# Designing a helical minibinder against a phosphoribosyltransferase domain from Hymenobacter

The target is a phosphoribosyltransferase domain-containing protein from Hymenobacter, and the chosen site poses a mixed chemical problem. Greasy side chains (L9, F13, W20, V42, L46, L47) lie among acids (D17, E156, E168), bases (R14, R23, R45) and small polar residues (S6, S10). A binder has to cover the hydrophobic surface without leaving charged groups unpaired or facing their own kind.

The starting binder is an 80-residue bundle of helices. Its third helix runs F43, K46, Y50 and L53 along the target, with R34 on helix 2 and F75 and I79 near the C-terminus adding further contacts. All structures and outcomes here are a prediction model's reading of the interface; none is a laboratory measurement.

Target sequence: MTAILSDRLSAAFRLTDRLWHLRGDDALLMAVDRGGVPIGSVLARLLGFPLEFLSETEDRIGELPEENAEVAEPANVEDKPSARMGQTLIVVDDGTAAETRLAAALRIARSRQPALLVLALPAALPATTARLRTMADAVIYLQSPPHAKAVEECYEKLPPVTDAEVAEAMRAANP

Starting binder, the first parent sequence: MIEELAEKLVKGELTPEEEKKLKELAYERGKEAREADDEEKIFEWKAILYAILSPAEEQEKLKQFKNWDEFLNYFRKTIR

Predicted starting complex, target first:
Amino acid sequence: MTAILSDRLSAAFRLTDRLWHLRGDDALLMAVDRGGVPIGSVLARLLGFPLEFLSETEDRIGELPEENAEVAEPANVEDKPSARMGQTLIVVDDGTAAETRLAAALRIARSRQPALLVLALPAALPATTARLRTMADAVIYLQSPPHAKAVEECYEKLPPVTDAEVAEAMRAANP
Amino acid sequence: MIEELAEKLVKGELTPEEEKKLKELAYERGKEAREADDEEKIFEWKAILYAILSPAEEQEKLKQFKNWDEFLNYFRKTIR
């Protein structure tokens, strides 16, 4: 009952159906960690959205200085006047990223003033979805088993993602 | 016509124009399948899109299948 996702490809393929209604939107997928990149890449290809990899730009997620909006935002906020274009931001991960990293990614995405902010995780622990629900407009997941102690238990296969695989997946998502 | 393009995809014989055509058809027919709530066709059109949009070396692996139906049956078991 616990491990019903075969791998990241299967997870992404199934997750596409939960996000299909967004197709046609001005949207951007934002992968949080390395494990989110293969998932984001499949979603980008099937939904027709570009993909950004947040962790590649170091510091941005785990290092977001705590100054939410008040300190560093003058240039960023001013440099996003078109944030009111109704862009939809879809933050994705395989679910294994630390909750604090997921929260930081959501704060980064929110600072771009999207019309809609979605967190999409194929698997998530119930406590994680509960805590992050207030930070996004929607939290979408395929599995949230109450007995799992780690998200990895929801996958039959979840191998480490190599640098080469990240580069290839990003190229496939943004040809 | 669509069956012909899918077979060319498996054989690695699509031209860029045929690939663009197949992609457009897959989106159109996928929309029709979703409106009809036809889960089997929805999966098939997603599989076509995934295959077309895969990198060349992943597309090369399609050649191990005899035809599109053989790939689709394999893929359906894999994604579950």

## 1. Mutant T78K

The mutation T78K, at the end of helix 5, scores level with the parent sequence, which stays in place. In the parent sequence, the backbone of T78 hydrogen-bonds to the target's S10. K78 instead reaches the target's S6 with a hydrogen bond and packs against S6 and S10. The pose shifts as well: binder R34 loses its salt bridge with the target's D17 and turns to R23 and R45, while binder F43 leaves the target's F13. The new polar contacts probably do no more than offset those losses.

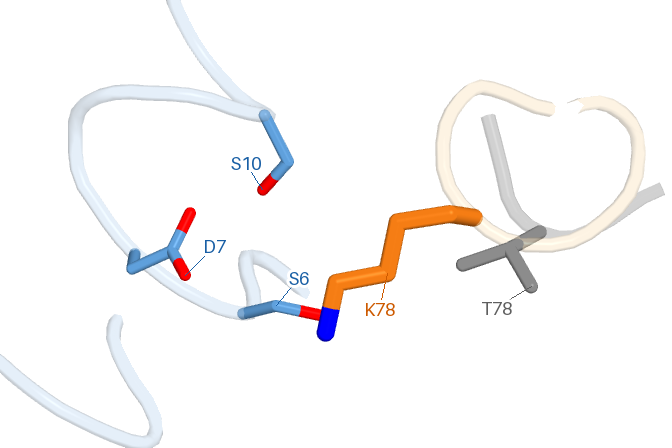
T78K with the old side chain in gray, the new one in orange and the target's S6, D7 and S10 in blue, the old binder being laid onto the new pose. Each close-up shows one of several predicted models, with close polar atoms joined by dashes; a bond that most other predictions lack is treated as absent in the text.

## 2. Mutant R34Y

The mutation R34Y, in helix 2, is predicted to improve binding, and it is carried forward into the parent sequence. R34 forms a salt bridge with the target's D17 and packs on W20. Y34 keeps both neighbors by other means, with a hydrogen bond to D17 and packing against D17 and W20. Elsewhere, the side chain of binder Y27 gains a hydrogen bond to the backbone of the target's R45, and binder K46 adds packing on T16 and L46. A likely reason for the gain is that tyrosine pairs a polar group for the acid with an aromatic ring for the tryptophan.

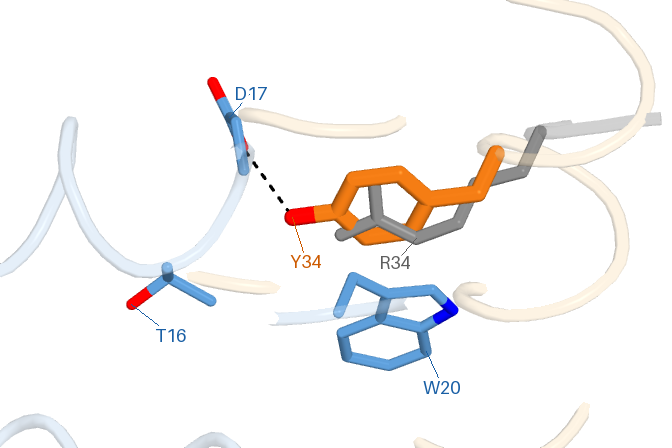
R34Y beside the target's T16, D17 and W20.

## 3. Mutant E24D

The mutation E24D, also in helix 2, leaves the predicted score essentially unchanged, so the parent sequence stands. Neither E24 nor D24 makes a steady contact with the target. The change only shortens an acidic side chain and keeps its charge, which fits the flat result.

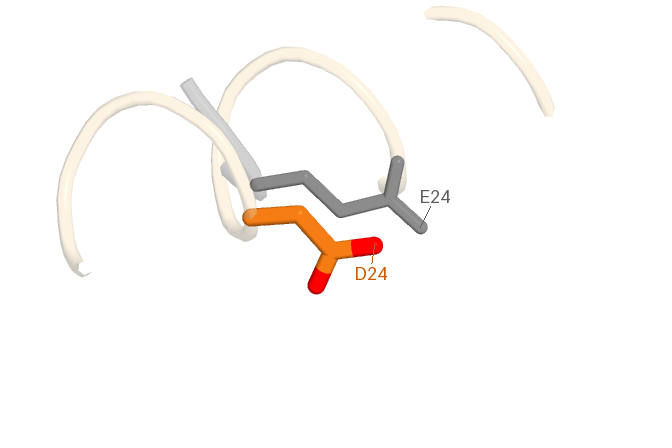
E24D, with no target residue close enough to be drawn.

## 4. Mutant K46E

The mutation K46E, in the middle of helix 3, scores far below the parent sequence and is not kept. K46 is a busy residue: its side chain hydrogen-bonds to the backbone of the target's F13, forms a salt bridge with D17, and packs on F13, T16 and L46. With E46 the model no longer settles on a trustworthy arrangement, so there are no new contacts to read. The probable problem is charge, since glutamate puts a negative group where the target already presents the acid D17.

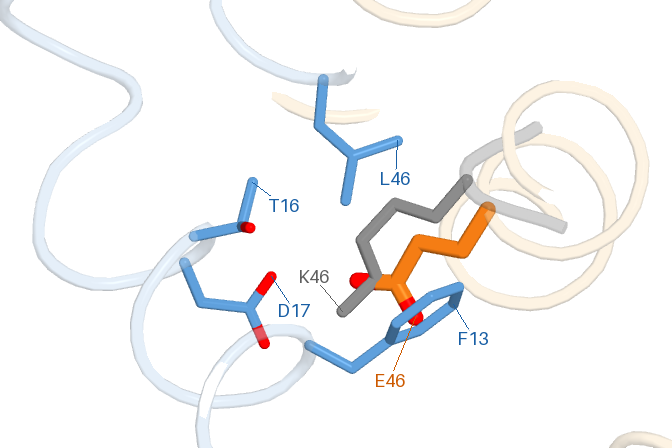
K46E laid onto the earlier design's pose, with the target's F13, T16, D17 and L46.

## 5. Mutant T78Q, R80Y

The paired mutations T78Q and R80Y, at the C-terminal end, are predicted to impair binding severely, and the parent sequence is retained. Before the change, the backbones of T78 and R80 both hydrogen-bond to the target's S10, and R80 forms a salt bridge with E156. Afterward, Q78 only grazes the target's D7 and S10, and Y80 has little more than a brush with S6. The backbone of binder I79 picks up a hydrogen bond to S10. Losing the positive charge opposite E156 may contribute, but the two mutations arrive together and their effects cannot be separated.

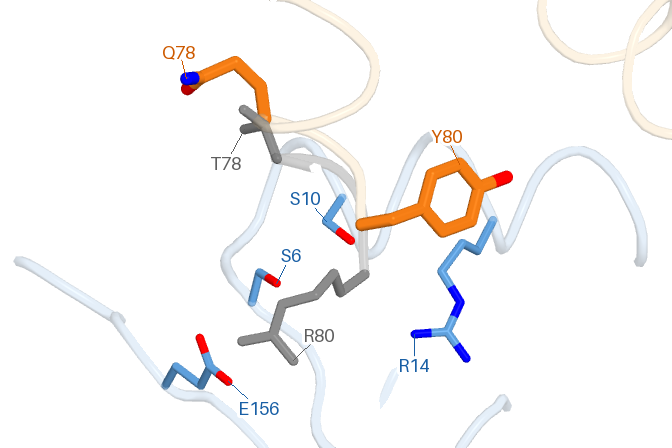
T78Q and R80Y near the target's S6, S10, R14 and E156.

## 6. Mutant K46F

The mutation K46F returns to the middle of helix 3 and scores far below the parent sequence, which remains unchanged. The lysine's salt bridge with the target's D17 and its side-chain hydrogen bond to the backbone of F13 are at stake, along with packing on F13, T16 and L46. For F46 the model offers no binding arrangement it can stand behind. Phenylalanine could suit F13 and L46, but it has no charge to answer D17, which is the likeliest weakness.

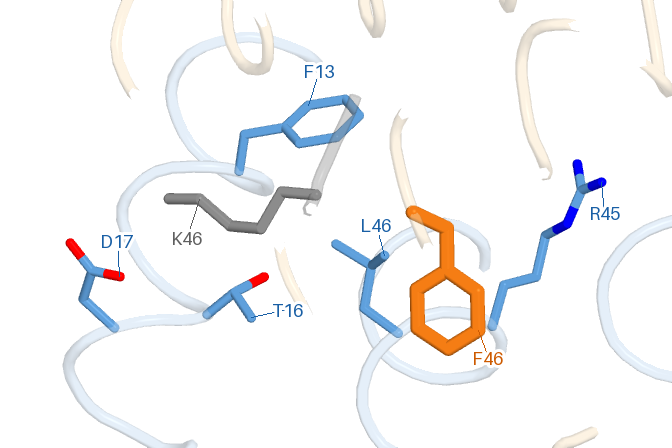
K46F among the target's F13, T16, D17, R45 and L46.

## 7. Mutant Y50V

With the mutation Y50V, one turn further along helix 3, predicted affinity falls sharply, and the parent sequence is kept. Y50 packs on four target residues: L9, F13, V42 and R45. Once valine replaces it, the predicted complex loses its definition and no contacts can be assigned. Valine is much smaller and lacks an aromatic ring, so it probably leaves part of this largely hydrophobic surface uncovered.

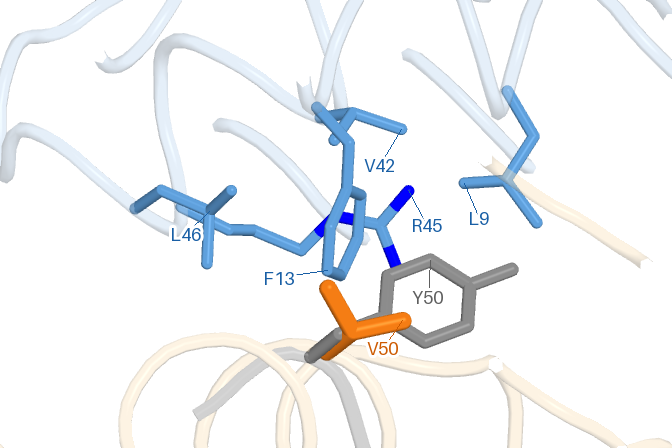
Y50V laid onto the earlier design's pose, with the target's L9, F13, V42, R45 and L46.

## 8. Mutant Y34L

The mutation Y34L, in helix 2, scores far below the parent sequence and goes no further. Y34 hydrogen-bonds to the target's D17 and packs on D17 and W20. With L34, the model cannot place the binder with confidence. Leucine is hydrophobic but has no polar group to offer D17, a plausible cause of the drop.

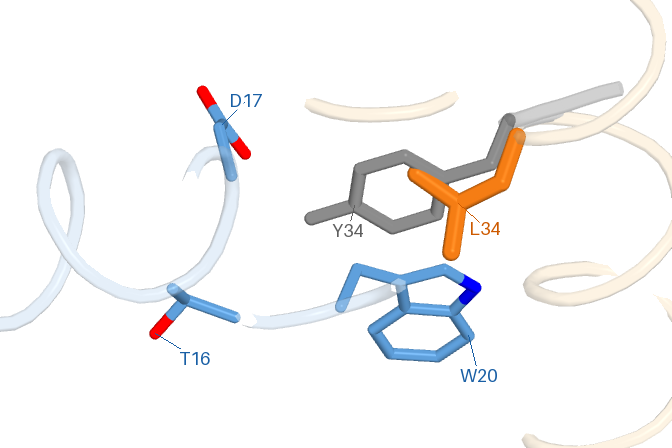
Y34L laid onto the earlier design's pose, with the target's T16, D17 and W20.

## 9. Mutant E57H, I79V

The paired mutations E57H, on helix 4, and I79V, in the C-terminal loop, are predicted to improve binding, and both enter the parent sequence. E57 has no steady partner on the target, whereas H57 hydrogen-bonds to E168 and packs against it. V79 keeps the packing of I79 on the target's L9, S10 and F13, although the backbone hydrogen bond from binder T78 to S10 disappears. Replacing an acid near the target's own acid is a reasonable explanation, but the pair was not split, so neither mutation can claim the gain alone.

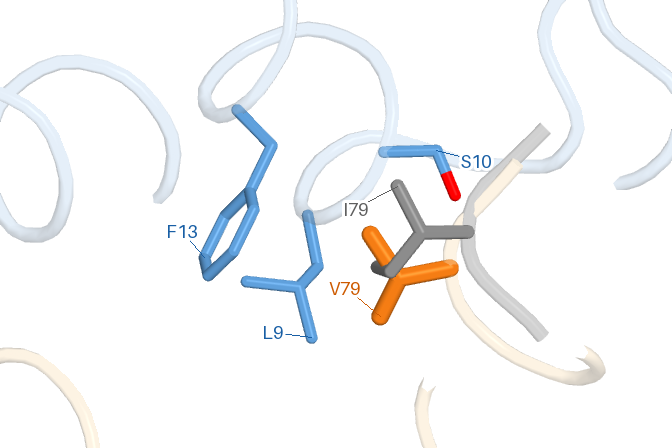
I79V beside the target's L9, S10 and F13.

## 10. Mutant T78M

The mutation T78M, at the end of helix 5, is predicted to impair binding by a large margin, so the parent sequence holds. T78 has only slight contact with the target's S6 and S10, while M78 packs on L9. That contact comes with losses: binder F75 no longer packs on L9, and V79 stops packing on S10, though its backbone gains a hydrogen bond to S10. Methionine may simply be taking the place of F75 against L9, which would disturb packing that already works.

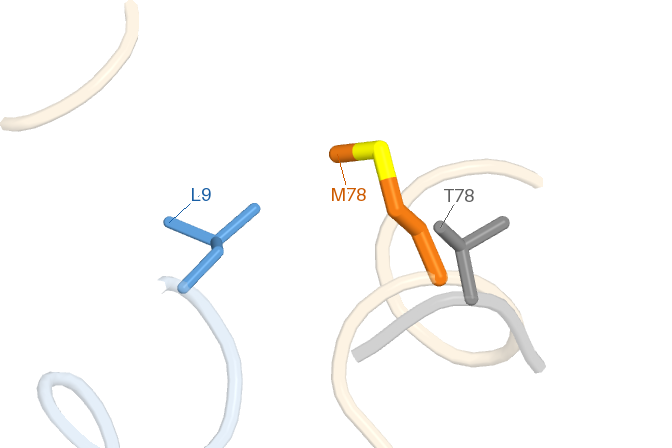
T78M beside the target's L9.

## 11. Mutant K31Q

The mutation K31Q, in helix 2, scores about the same as the parent sequence, which is left as it is. K31 just reaches the target's W20. Q31 hydrogen-bonds to W20 and packs on it, a fuller set of contacts on paper. The contacts do not explain why this brings no predicted benefit.

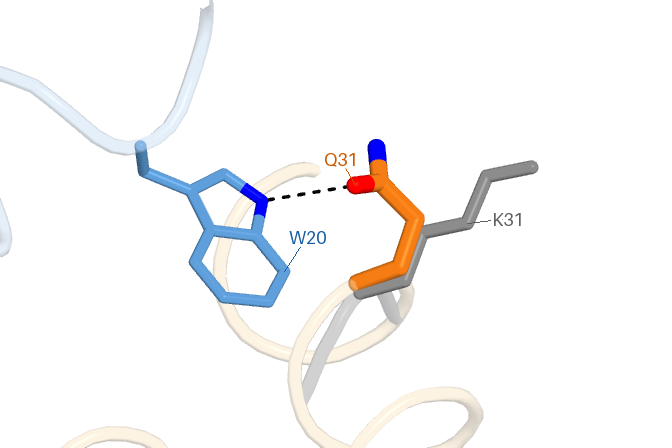
K31Q beside the target's W20.

## 12. Mutant E70D

The mutation E70D, in helix 5, makes no appreciable difference to the predicted score, and the parent sequence continues. Neither the glutamate nor the aspartate touches the target steadily. As both carry the same charge and differ little in size, a neutral result is unsurprising.

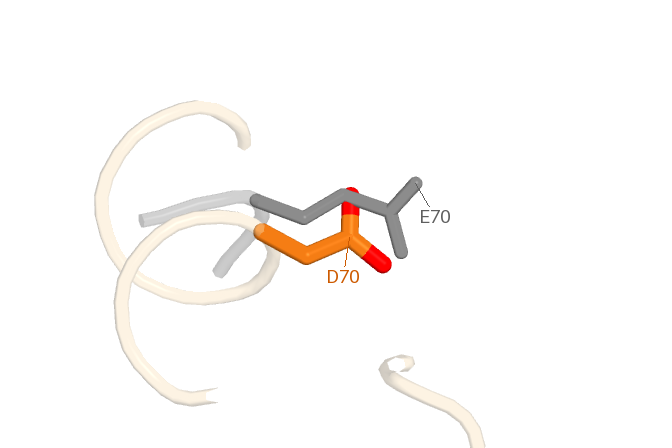
E70D, with no target residue close enough to be drawn.

## 13. Mutant Y27Q

The mutation Y27Q, in helix 2, scores far below the parent sequence and is dropped. Y27 packs on the target's R23, and its side chain hydrogen-bonds to the backbone of R45. Q27 makes only faint contact with R23. Farther away, binder R80 loses a hydrogen bond to S6 and its salt bridge with E156. Glutamine is polar but has no aromatic ring to lay against R23, which may be why it cannot stand in for tyrosine.

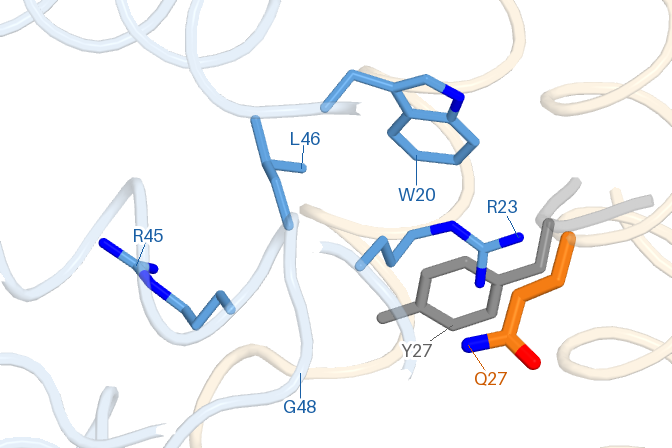
Y27Q near the target's W20, R23, R45, L46 and G48.

## 14. Mutant S54N, R80L

The paired mutations S54N, in the loop after helix 3, and R80L, at the C-terminus, cause a large fall in predicted affinity, leaving the parent sequence in place. R80 forms a salt bridge with the target's E156 and hydrogen bonds to S6 and S10; L80 has no steady contact. At position 54, a marginal touch on R45 becomes a marginal touch on L9. The pose also shifts, and binder Y27 loses R23 and R45 while F43 loses F13. New packing of binder L49 on F13 does not make up for this. Leucine cannot pair with an acid, a probable part of the loss, but S54N is not tested separately.

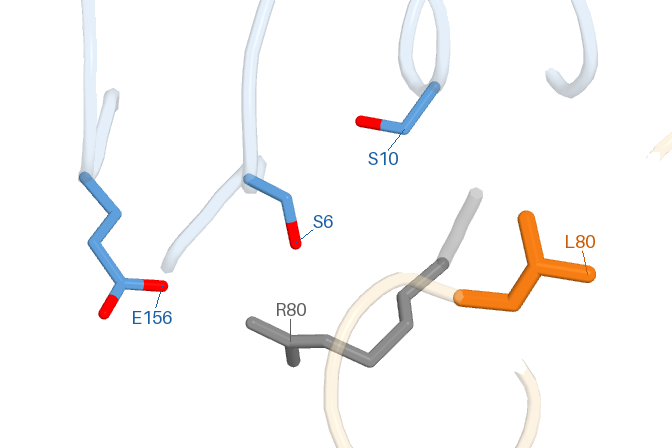
R80L near the target's S6, S10 and E156.

## 15. Mutant Y34M

The mutation Y34M, in helix 2, scores far below the parent sequence, which is kept. M34 still packs on the target's D17 and W20, as Y34 does, but the hydrogen bond to D17 is gone. Packing alone therefore seems insufficient here, and the missing polar partner for D17 is the likeliest reason.

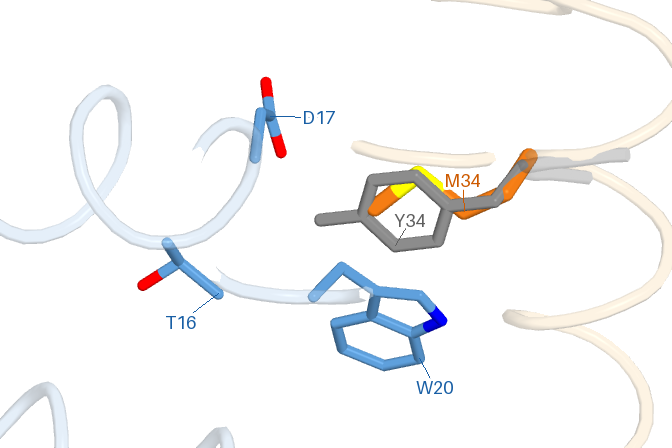
Y34M beside the target's T16, D17 and W20.

## 16. Mutant A51Y

The mutation A51Y, in helix 3, is predicted to improve binding and is carried forward. Neither A51 nor Y51 has a steady contact with the target, so any benefit must be indirect. Nearby, binder W45 gains packing on the target's L46 and binder S54 gains a hydrogen bond to R45, while binder E58 no longer sits close to the like-charged E168. How the tyrosine brings about these changes is not clear from the contacts.

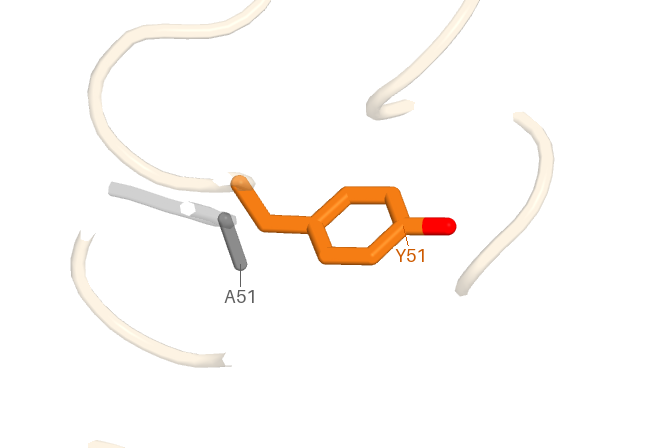
A51Y, with no target residue close enough to be drawn.

## 17. Mutant Y27R, V79L

The paired mutations Y27R, in helix 2, and V79L, in the C-terminal loop, score below the parent sequence, which stands. Y27 packs on the target's R23 and hydrogen-bonds to the backbone of R45; R27 only skims R23, R45 and L46. L79 retains the packing of V79 on L9, S10 and F13, and the backbone of binder R80 gains a hydrogen bond to S6. Placing a positive side chain near two target arginines is a likely handicap, though the pairing leaves some doubt about the share due to V79L.

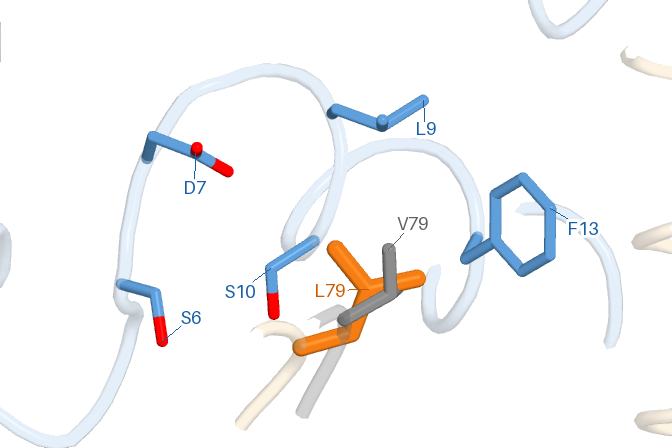
V79L near the target's S6, D7, L9, S10 and F13.

## The best design

The best design overall carries R34Y, E57H, I79V and A51Y. It scores far above the starting binder, and its predicted interface is confident.

Final sequence: MIEELAEKLVKGELTPEEEKKLKELAYERGKEAYEADDEEKIFEWKAILYYILSPAHEQEKLKQFKNWDEFLNYFRKTVR

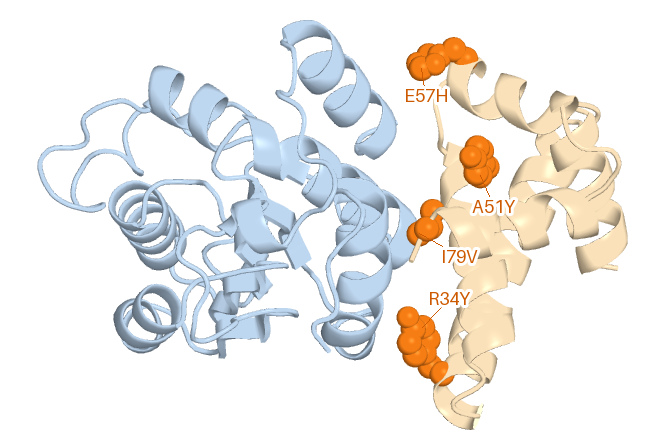
The whole final complex, with the target in pale blue, the binder in pale orange and the side chains that differ from the start as orange spheres.

## What this target wants from a binder

The predictions favor a binder that covers the target's hydrophobic surface while answering its acids. On helix 3, position 46 calls for a positive side chain facing D17; both an acid and an aromatic ring fail there. Position 50 favors a large aromatic residue over L9, F13 and V42, and valine is a poor substitute.

On helix 2, position 34 does best with tyrosine, which serves D17 and W20 together. Arginine is workable but weaker, while leucine and methionine fall far short. Position 27 also favors tyrosine, next to R23 and R45: glutamine alone scores far lower, and arginine scores lower in a pair.

Near the C-terminus, the hydrophobic residue at 79 packs on L9, S10 and F13 as isoleucine, valine or leucine, but no test isolates which is best. Position 78 tolerates lysine in the starting design, whereas methionine is strongly disfavored later. Arginine at 80 looks worth keeping opposite E156, since both designs without it score far lower, each with a second mutation present. Histidine at 57 suits E168, though its gain is shared with I79V.

Binder positions away from the target are not all alike: E24D and E70D change nothing, while A51Y helps for reasons the contacts leave open. The main things to avoid are acids facing D17 or E168, purely greasy side chains where D17 needs a polar partner, and small residues where the hydrophobic surface needs covering.